# A minibinder interface on a MoaD/ThiS family protein

The binder covers a patch of beta strands on its target, a MoaD/ThiS family protein, along with the neighbouring loops, a short stretch of helix and the C-terminal tail. This surface mixes aromatic and aliphatic side chains with charged ones.

Target sequence: MALRIKLFGTLAHLAKTHELNIKLEREKPIGEILREYIPNYDKLKDVIIIVNGLRVNEEFLVKEGDEIKVFPVISGG

The starting design is a helical minibinder of 73 residues: SEEEIRELLEDIDEDDIRELLRVFKQLKKKAGGDPKTRRQIRELKRLLKVLVKYNPDFKEEFEEILALEEEED

Predicted starting complex, target first:
Amino acid sequence: MALRIKLFGTLAHLAKTHELNIKLEREKPIGEILREYIPNYDKLKDVIIIVNGLRVNEEFLVKEGDEIKVFPVISGG
Amino acid sequence: SEEEIRELLEDIDEDDIRELLRVFKQLKKKAGGDPKTRRQIRELKRLLKVLVKYNPDFKEEFEEILALEEEED
Repeated sequence: MALRIKLFGTLAHLAKTHELNIKLEREKPIGEILREYIPNYDKLKDVIIIVNGLRVNEEFLVKEGDEIKVFPVISGG
Repeated sequence: SEEEIRELLEDIDEDDIRELLRVFKQLKKKAGGDPKTRRQIRELKRLLKVLVKYNPDFKEEFEEILALEEEED
């Protein structure tokens, strides 16, 4: 079982992939995962994180089996 | 930028747009003057404006959600 994260727009561009498949041994904050796997993630001011149909912040604990989508904030920079 | 928008549109399907509209509606219902929630609404609104522009079948639903606080049945 793996954590599947769909990345959209700028996020997919930075990560050079549209999807991350990550094995988790325990629940982790979603922001920690995004920082690890998306180059220059810290340069983004904010993102839109949807977990199982709810918008959450970076501290939200995710586990394998969650459906995660990450969209850019459209702000021009 | 046009490149950012193009990349976004290539990845998004109709189910993604429907999910985002549902989330937007939920956020508008919970807005009570809290600055974090108002920012979240603005950010999602901006994203949805782009998506709906290029997927006009969703325009009516988007506009209904935008009008929630002003809409009297």

All structures and effects on binding described here come from computer modelling of the interface, and none has been measured. Each trial makes substitutions in the best design so far, called the reference, and is compared with it. Substitutions are always in the binder, and target residues are identified as such.

## The strands and their flanking loops

Trial 1 is L8A+L20D. In the starting design, L8 on helix 1 rests against target P72, and L20 on helix 2 lies over target I50 and F71. Predicted affinity falls sharply, and the starting design remains the reference. The variant cannot be placed reliably on the target. Burying a carboxylate against nonpolar side chains is probably costly, though shortening L8 may also contribute.

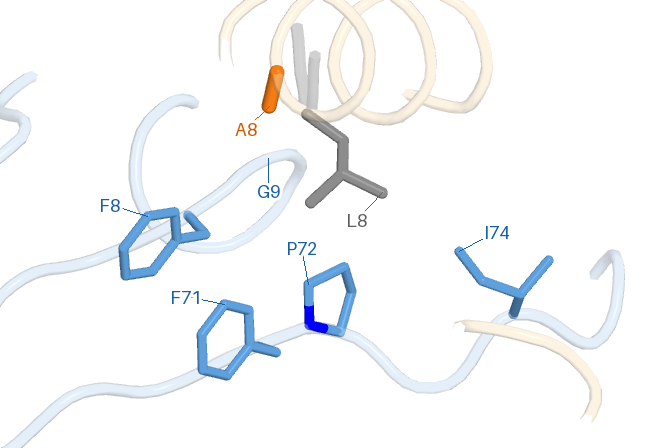
L8A laid onto the reference pose near target F8, G9, F71, P72 and I74, with the old side chain gray, the new one orange and target residues blue. Only one of the repeated predictions is pictured each time, with dashes for its possible hydrogen bonds; the text counts only contacts that most of the models share.

Trial 2 is D11S+Q40W. Binder D11 touches target F8 and hydrogen bonds to target H18 and the G9 backbone. Q40, on helix 3, lies against target R55 and shares a backbone hydrogen bond with it. The pair is predicted to improve binding and becomes the reference. S11 keeps the contacts with target F8 and G9 but lets go of H18, while W40 keeps those with target R55 and extends across V56 and N57. Wider coverage of this loop by the indole ring is a plausible reason, although this trial cannot separate the two substitutions.

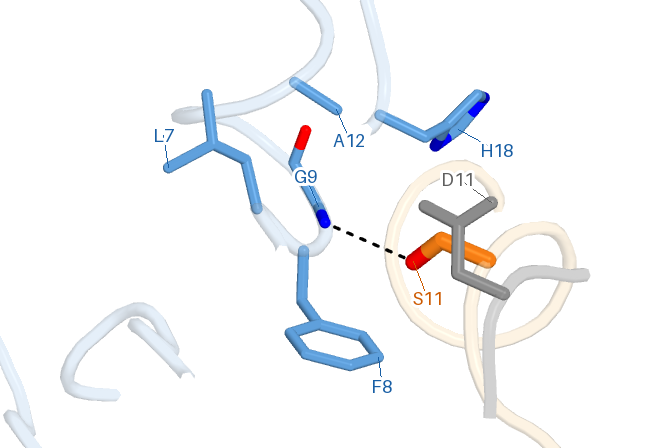
D11S beside target L7, F8, G9, A12 and H18.

## Along binder helices 1 and 3

Trial 3 combines I12V+E43Q. I12, in the loop after helix 1, contacts target F8 and F71. E43 touches target V73 and forms a salt bridge with target R55, but sits near the like charge of target D46. Predicted affinity is essentially unchanged, so the reference stays. V12 reaches only target F8, and Q43 hydrogen bonds to target D46 and R55 while still touching V73. Relief of repulsion may offset the lost contacts, or both changes may matter little.

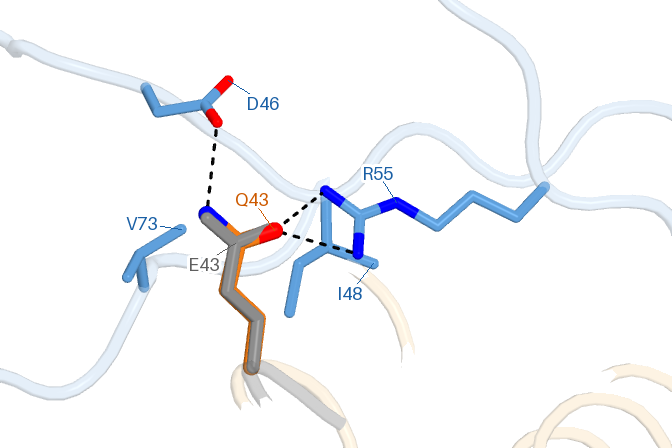
E43Q among target D46, I48, R55 and V73.

In trial 4, L8Y+L44I replaces leucines that touch target P72 and I48, respectively. The combination is predicted to impair binding and is dropped. Y8 spreads over target F8, G9, F71, P72 and I74 and hydrogen bonds to the P72 backbone, and binder V50 meets target I74. However, I44 only grazes target I48, binder E7 loses target H13, and binder I12 loses target F71. The tyrosine may win its contacts by displacing its neighbours, and looser packing at position 44 could add to the cost.

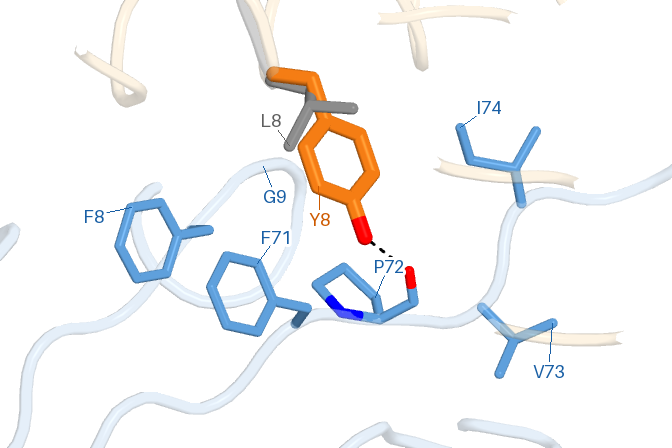
L8Y with target F8, G9, F71, P72, V73 and I74.

Trial 5 is E4H+E43Q. E4 only brushes target T10 and P72 to I74, while E43 again sits by target D46, R55 and V73. Predicted affinity rises, and both substitutions enter the reference. H4 makes only faint contact with target T10, and Q43 hydrogen bonds to target D46 and R55. A neutral amide plausibly suits a site between opposite charges. Still, E43Q brings no net gain alongside I12V, so H4 may contribute in a way its contacts do not reveal.

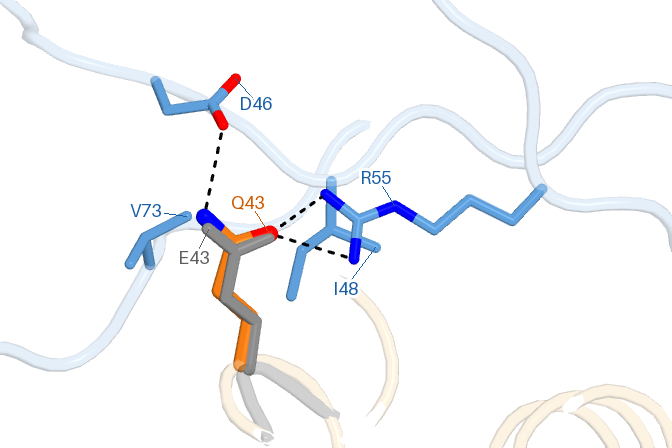
E43Q and the surrounding target D46, I48, R55 and V73.

Trial 6 makes I5T+E7L+I12V. I5 has no consistent partner on the target, E7 touches target G9 and hydrogen bonds to H13, and I12 contacts target F8 and F71. Together these are predicted to improve binding, and all three are carried forward. L7 lies along target G9, T10 and H13, and binder H4 now settles against T10. T5 stays clear of the target, and V12 touches only target F8. A closer nonpolar fit of helix 1 is a likely explanation, though E7L is not tested alone.

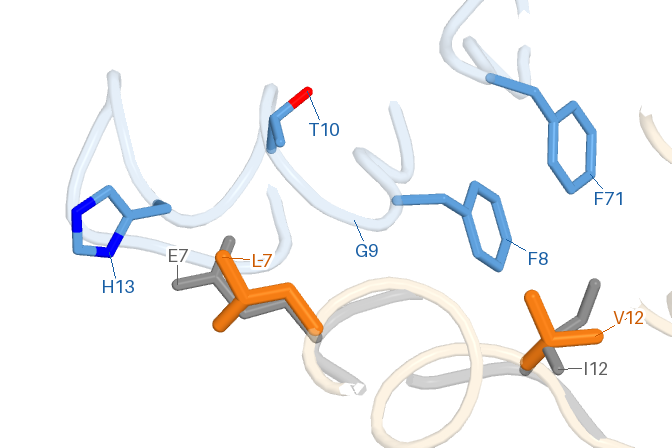
E7L+I12V near target F8, G9, T10, H13 and F71.

Trial 7 is Q26N+R46S+F62Y. Q26 skims target G53 and L54, R46 leans on target I74, and F62 on helix 4 makes no lasting target contact. Predicted affinity holds about level, and the reference is retained. S46 still touches target I74, while N26 and Y62 lie outside the interface. The contact at position 46 apparently does not need arginine's length or charge.

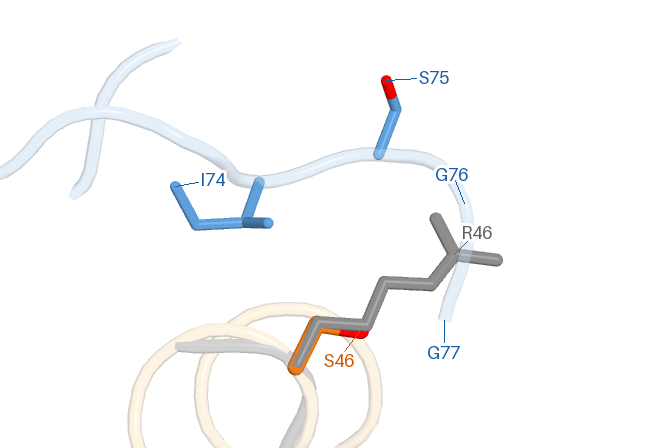
R46S beside target I74, S75, G76 and G77.

## Around target K6, F8 and K69

Trial 8 introduces S11L+D16L+E19Q. S11 touches target F8 and hydrogen bonds to the G9 backbone. D16 also touches target F8 and forms salt bridges with target K6 and K69, while E19 pairs with that same K69. The set is predicted to impair binding severely and is discarded. No dependable binding arrangement emerges. Removing both acids presumably leaves the lysines without partners, and leucine at position 11 cannot make a side-chain hydrogen bond.

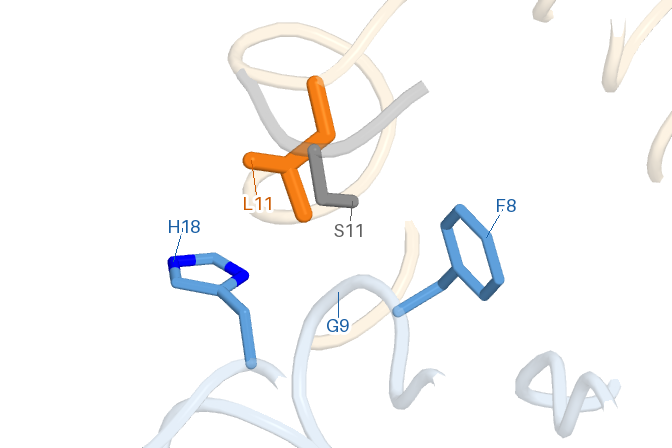
S11L laid onto the reference pose, with target F8, G9 and H18.

Trial 9, S11L+D16F, changes the same serine by target F8 and G9 and the same aspartate by target K6 and K69, leaving binder E19 in place. Predicted affinity again falls steeply, and the reference stands. The binder's position is once more uncertain. Keeping E19 is evidently not enough, but since both trials include S11L, the loss cannot be assigned to position 16 alone.

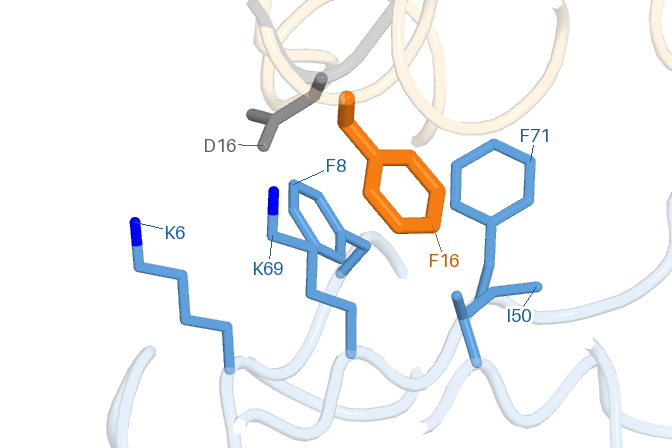
D16F with target K6, F8, I50, K69 and F71.

## Binder positions 7 and 20

Trial 10 is L7M+L20F+R39K. In the reference, L7 covers target G9, T10 and H13, L20 touches target F71, and R39 forms a salt bridge with target D46. A large fall in predicted affinity leaves the reference in place. M7 and K39 preserve their predecessors' contacts, and F20 reaches target I48 and I50 as well as F71. These contacts do not explain the result, although the ring may be too bulky for the site.

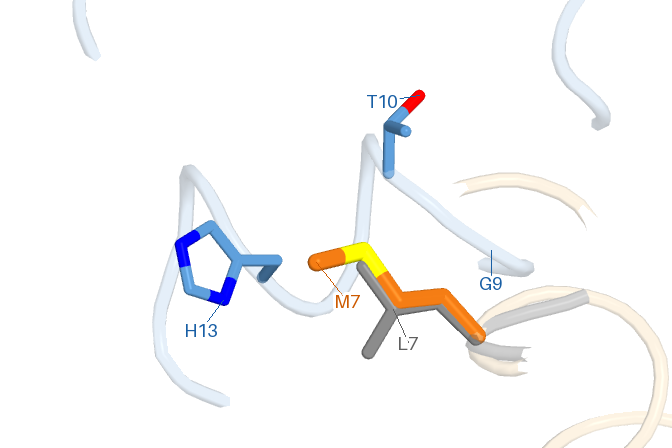
L7M against target G9, T10 and H13.

Trial 11, L7Q+L20F, again replaces the leucine over target G9, T10 and H13 and the one against target F71. It is predicted to impair binding greatly and is not kept. Q7 retains only target G9, F20 touches target I50 and F71, and binder W40 loses its backbone hydrogen bond with target R55. Suspicion falls on L20F, common to this trial and the previous one, but both also remove L7.

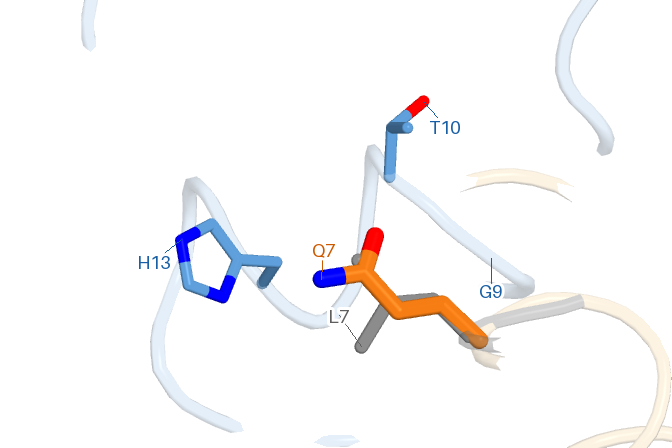
L7Q against target G9, T10 and H13.

## Target I48, I50, the R55 loop and the tail

Trial 12 makes L44Q+R46H on helix 3, where L44 contacts target I48 and R46 contacts target I74. Predicted affinity falls far below that of the reference, which stays. H46 runs along target I74 to G76 and hydrogen bonds to the S75 backbone, while Q44 scarcely reaches target I48 and V73. Binder L8 gains target I74, and binder F24 and W40 gain target I48. Meanwhile, R39 loses its salt bridge with target D46, and W40 loses target V56 and the hydrogen bond with R55. Helix 3 may be shifting into a poorer position, perhaps because a polar group now faces target I48.

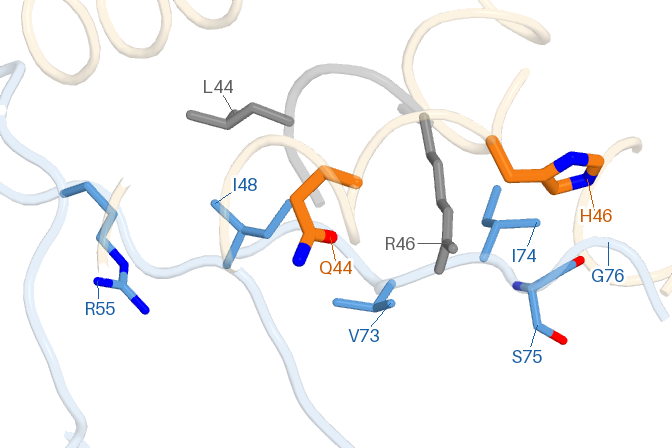
L44Q+R46H with target I48, R55 and V73 to G76.

Trial 13 is V23L+W40Q. V23 sits on target I50, and W40 spans target R55 to N57. The pair is predicted to impair binding and is set aside. L23 still touches target I50, but Q40 keeps only target R55. Binder D16 also loses its salt bridge with target K6, and binder L47 parts from target I48. This fits a useful role for the tryptophan, though the longer L23 could also nudge helix 2 out of place.

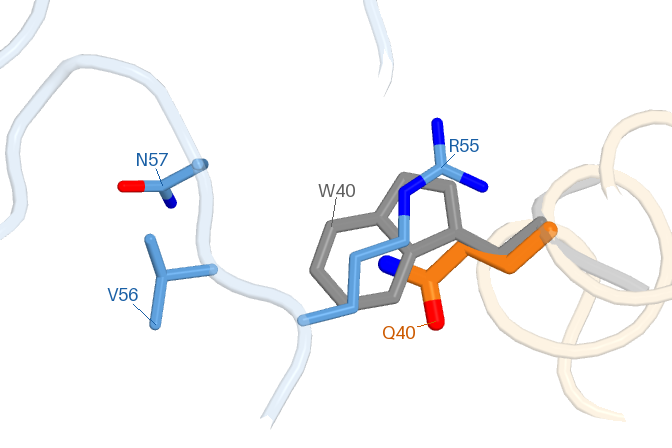
W40Q beside target R55, V56 and N57.

In trial 14, L47I+N55F changes a leucine touching target I48, F71 and I74 and a binder loop residue with no persistent target contact. Predicted affinity shows little change, and neither substitution is adopted. I47 keeps the same partners and F55 stays off the target, although binder W40 loses its hydrogen bond with target R55. Position 47 seems to accept either aliphatic shape, and that hydrogen bond alone may not be decisive.

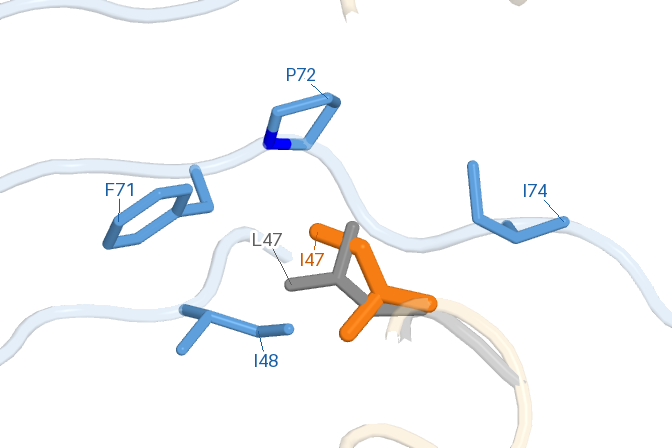
L47I among target I48, F71, P72 and I74.

Trial 15 is L20K+Q43E. L20 lies against target F71, and Q43 touches target V73 and hydrogen bonds to D46 and R55. Predicted affinity falls heavily, so the reference is unchanged. The modelled complex is too uncertain to read contacts from. Earlier designs dock with E43, which makes a charged lysine against the nonpolar strands the likelier cause, echoing L20D.

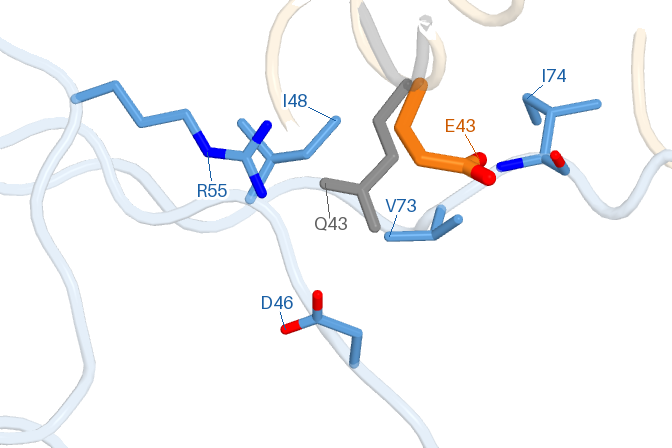
Q43E laid onto the reference pose, with target D46, I48, R55, V73 and I74.

Trial 16 combines H4S+V23L+Q43M. H4 touches target T10, V23 touches target I50, and Q43 links target D46 and R55. The variant is predicted to impair binding substantially and goes no further. S4 hardly reaches target T10, L23 stays on target I50, and M43 contacts target D46, I48 and V73 without hydrogen bonds. Binder W40 loses target V56, N57 and the hydrogen bond with R55. Removing the polar link may unsettle helix 3, though the other substitutions could share responsibility.

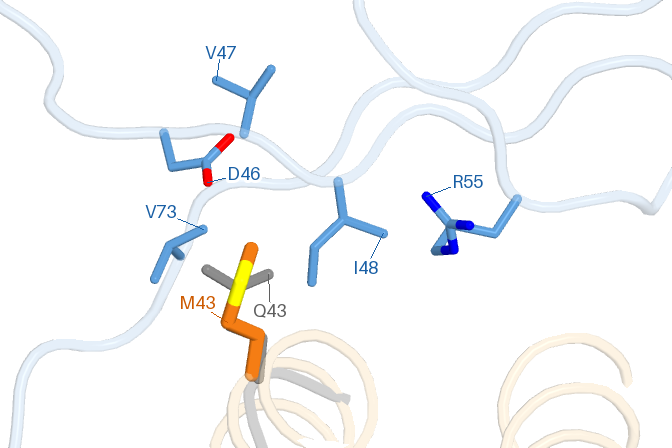
Q43M with target D46, V47, I48, R55 and V73.

## Around target F8 and P72

Trial 17 is L8Y+V12K+D16W. L8 touches target P72, V12 touches target F8, and D16 sits by that ring while pairing with target K6 and K69. Predicted affinity falls by a wide margin, and the reference is kept. Modelling gives no trustworthy placement. Losing the salt bridges while adding a positive charge and bulky rings probably spoils both charge matching and fit.

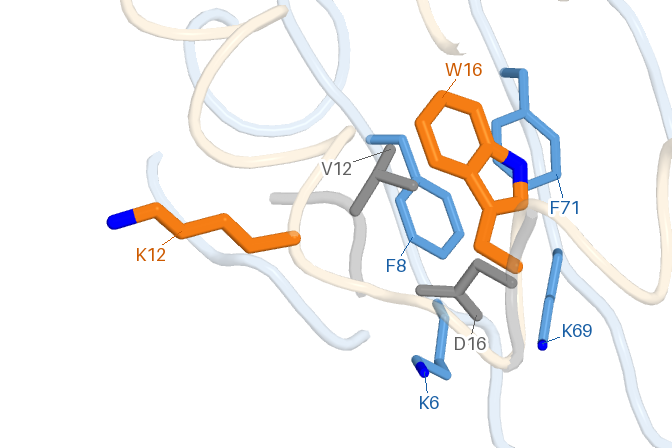
V12K+D16W laid onto the reference pose, with target K6, F8, K69 and F71.

## The whole interface

The best design overall comes from trial 6 and carries E4H+I5T+E7L+D11S+I12V+Q40W+E43Q. Its predicted affinity is far above that of the starting design, and its interface is modelled with confidence.

Final sequence: SEEHTRLLLESVDEDDIRELLRVFKQLKKKAGGDPKTRRWIRQLKRLLKVLVKYNPDFKEEFEEILALEEEED

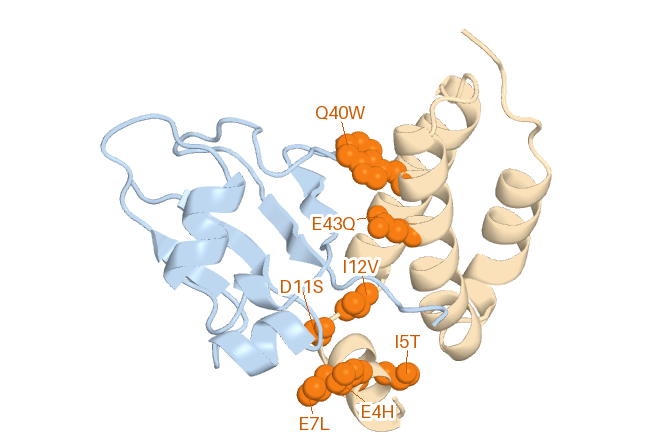
The final complex, with the target pale blue, the binder pale orange and side chains that differ from the start as orange spheres.

The predictions favor a binder with a moderately sized aliphatic centre: L20, V23, L44 and leucine or isoleucine at 47, covering target I48, I50, F71 and I74. On one flank they favor L7 along target G9, T10 and H13, L8 on target P72, and small, polar S11 with nonpolar V12 by target F8. On the other they favor the broad ring of W40 across target R55 to N57, with the neutral amide of Q43 between target D46 and R55. The preferred charges are complementary, with D16 and E19 facing the target's lysines and R39 facing target D46. Binder positions 26, 55 and 62 appear tolerant, and serine is accepted at 46.

Because every trial changes several residues, these preferences are inferences. The predictions argue against charge or an aromatic ring at position 20, hydrophobic replacements at 11, 16 and 43, larger side chains at 8 and 23, and polar or beta-branched ones at 44. Extra contacts at one residue are a poor guide to predicted affinity, especially when existing contacts elsewhere are lost.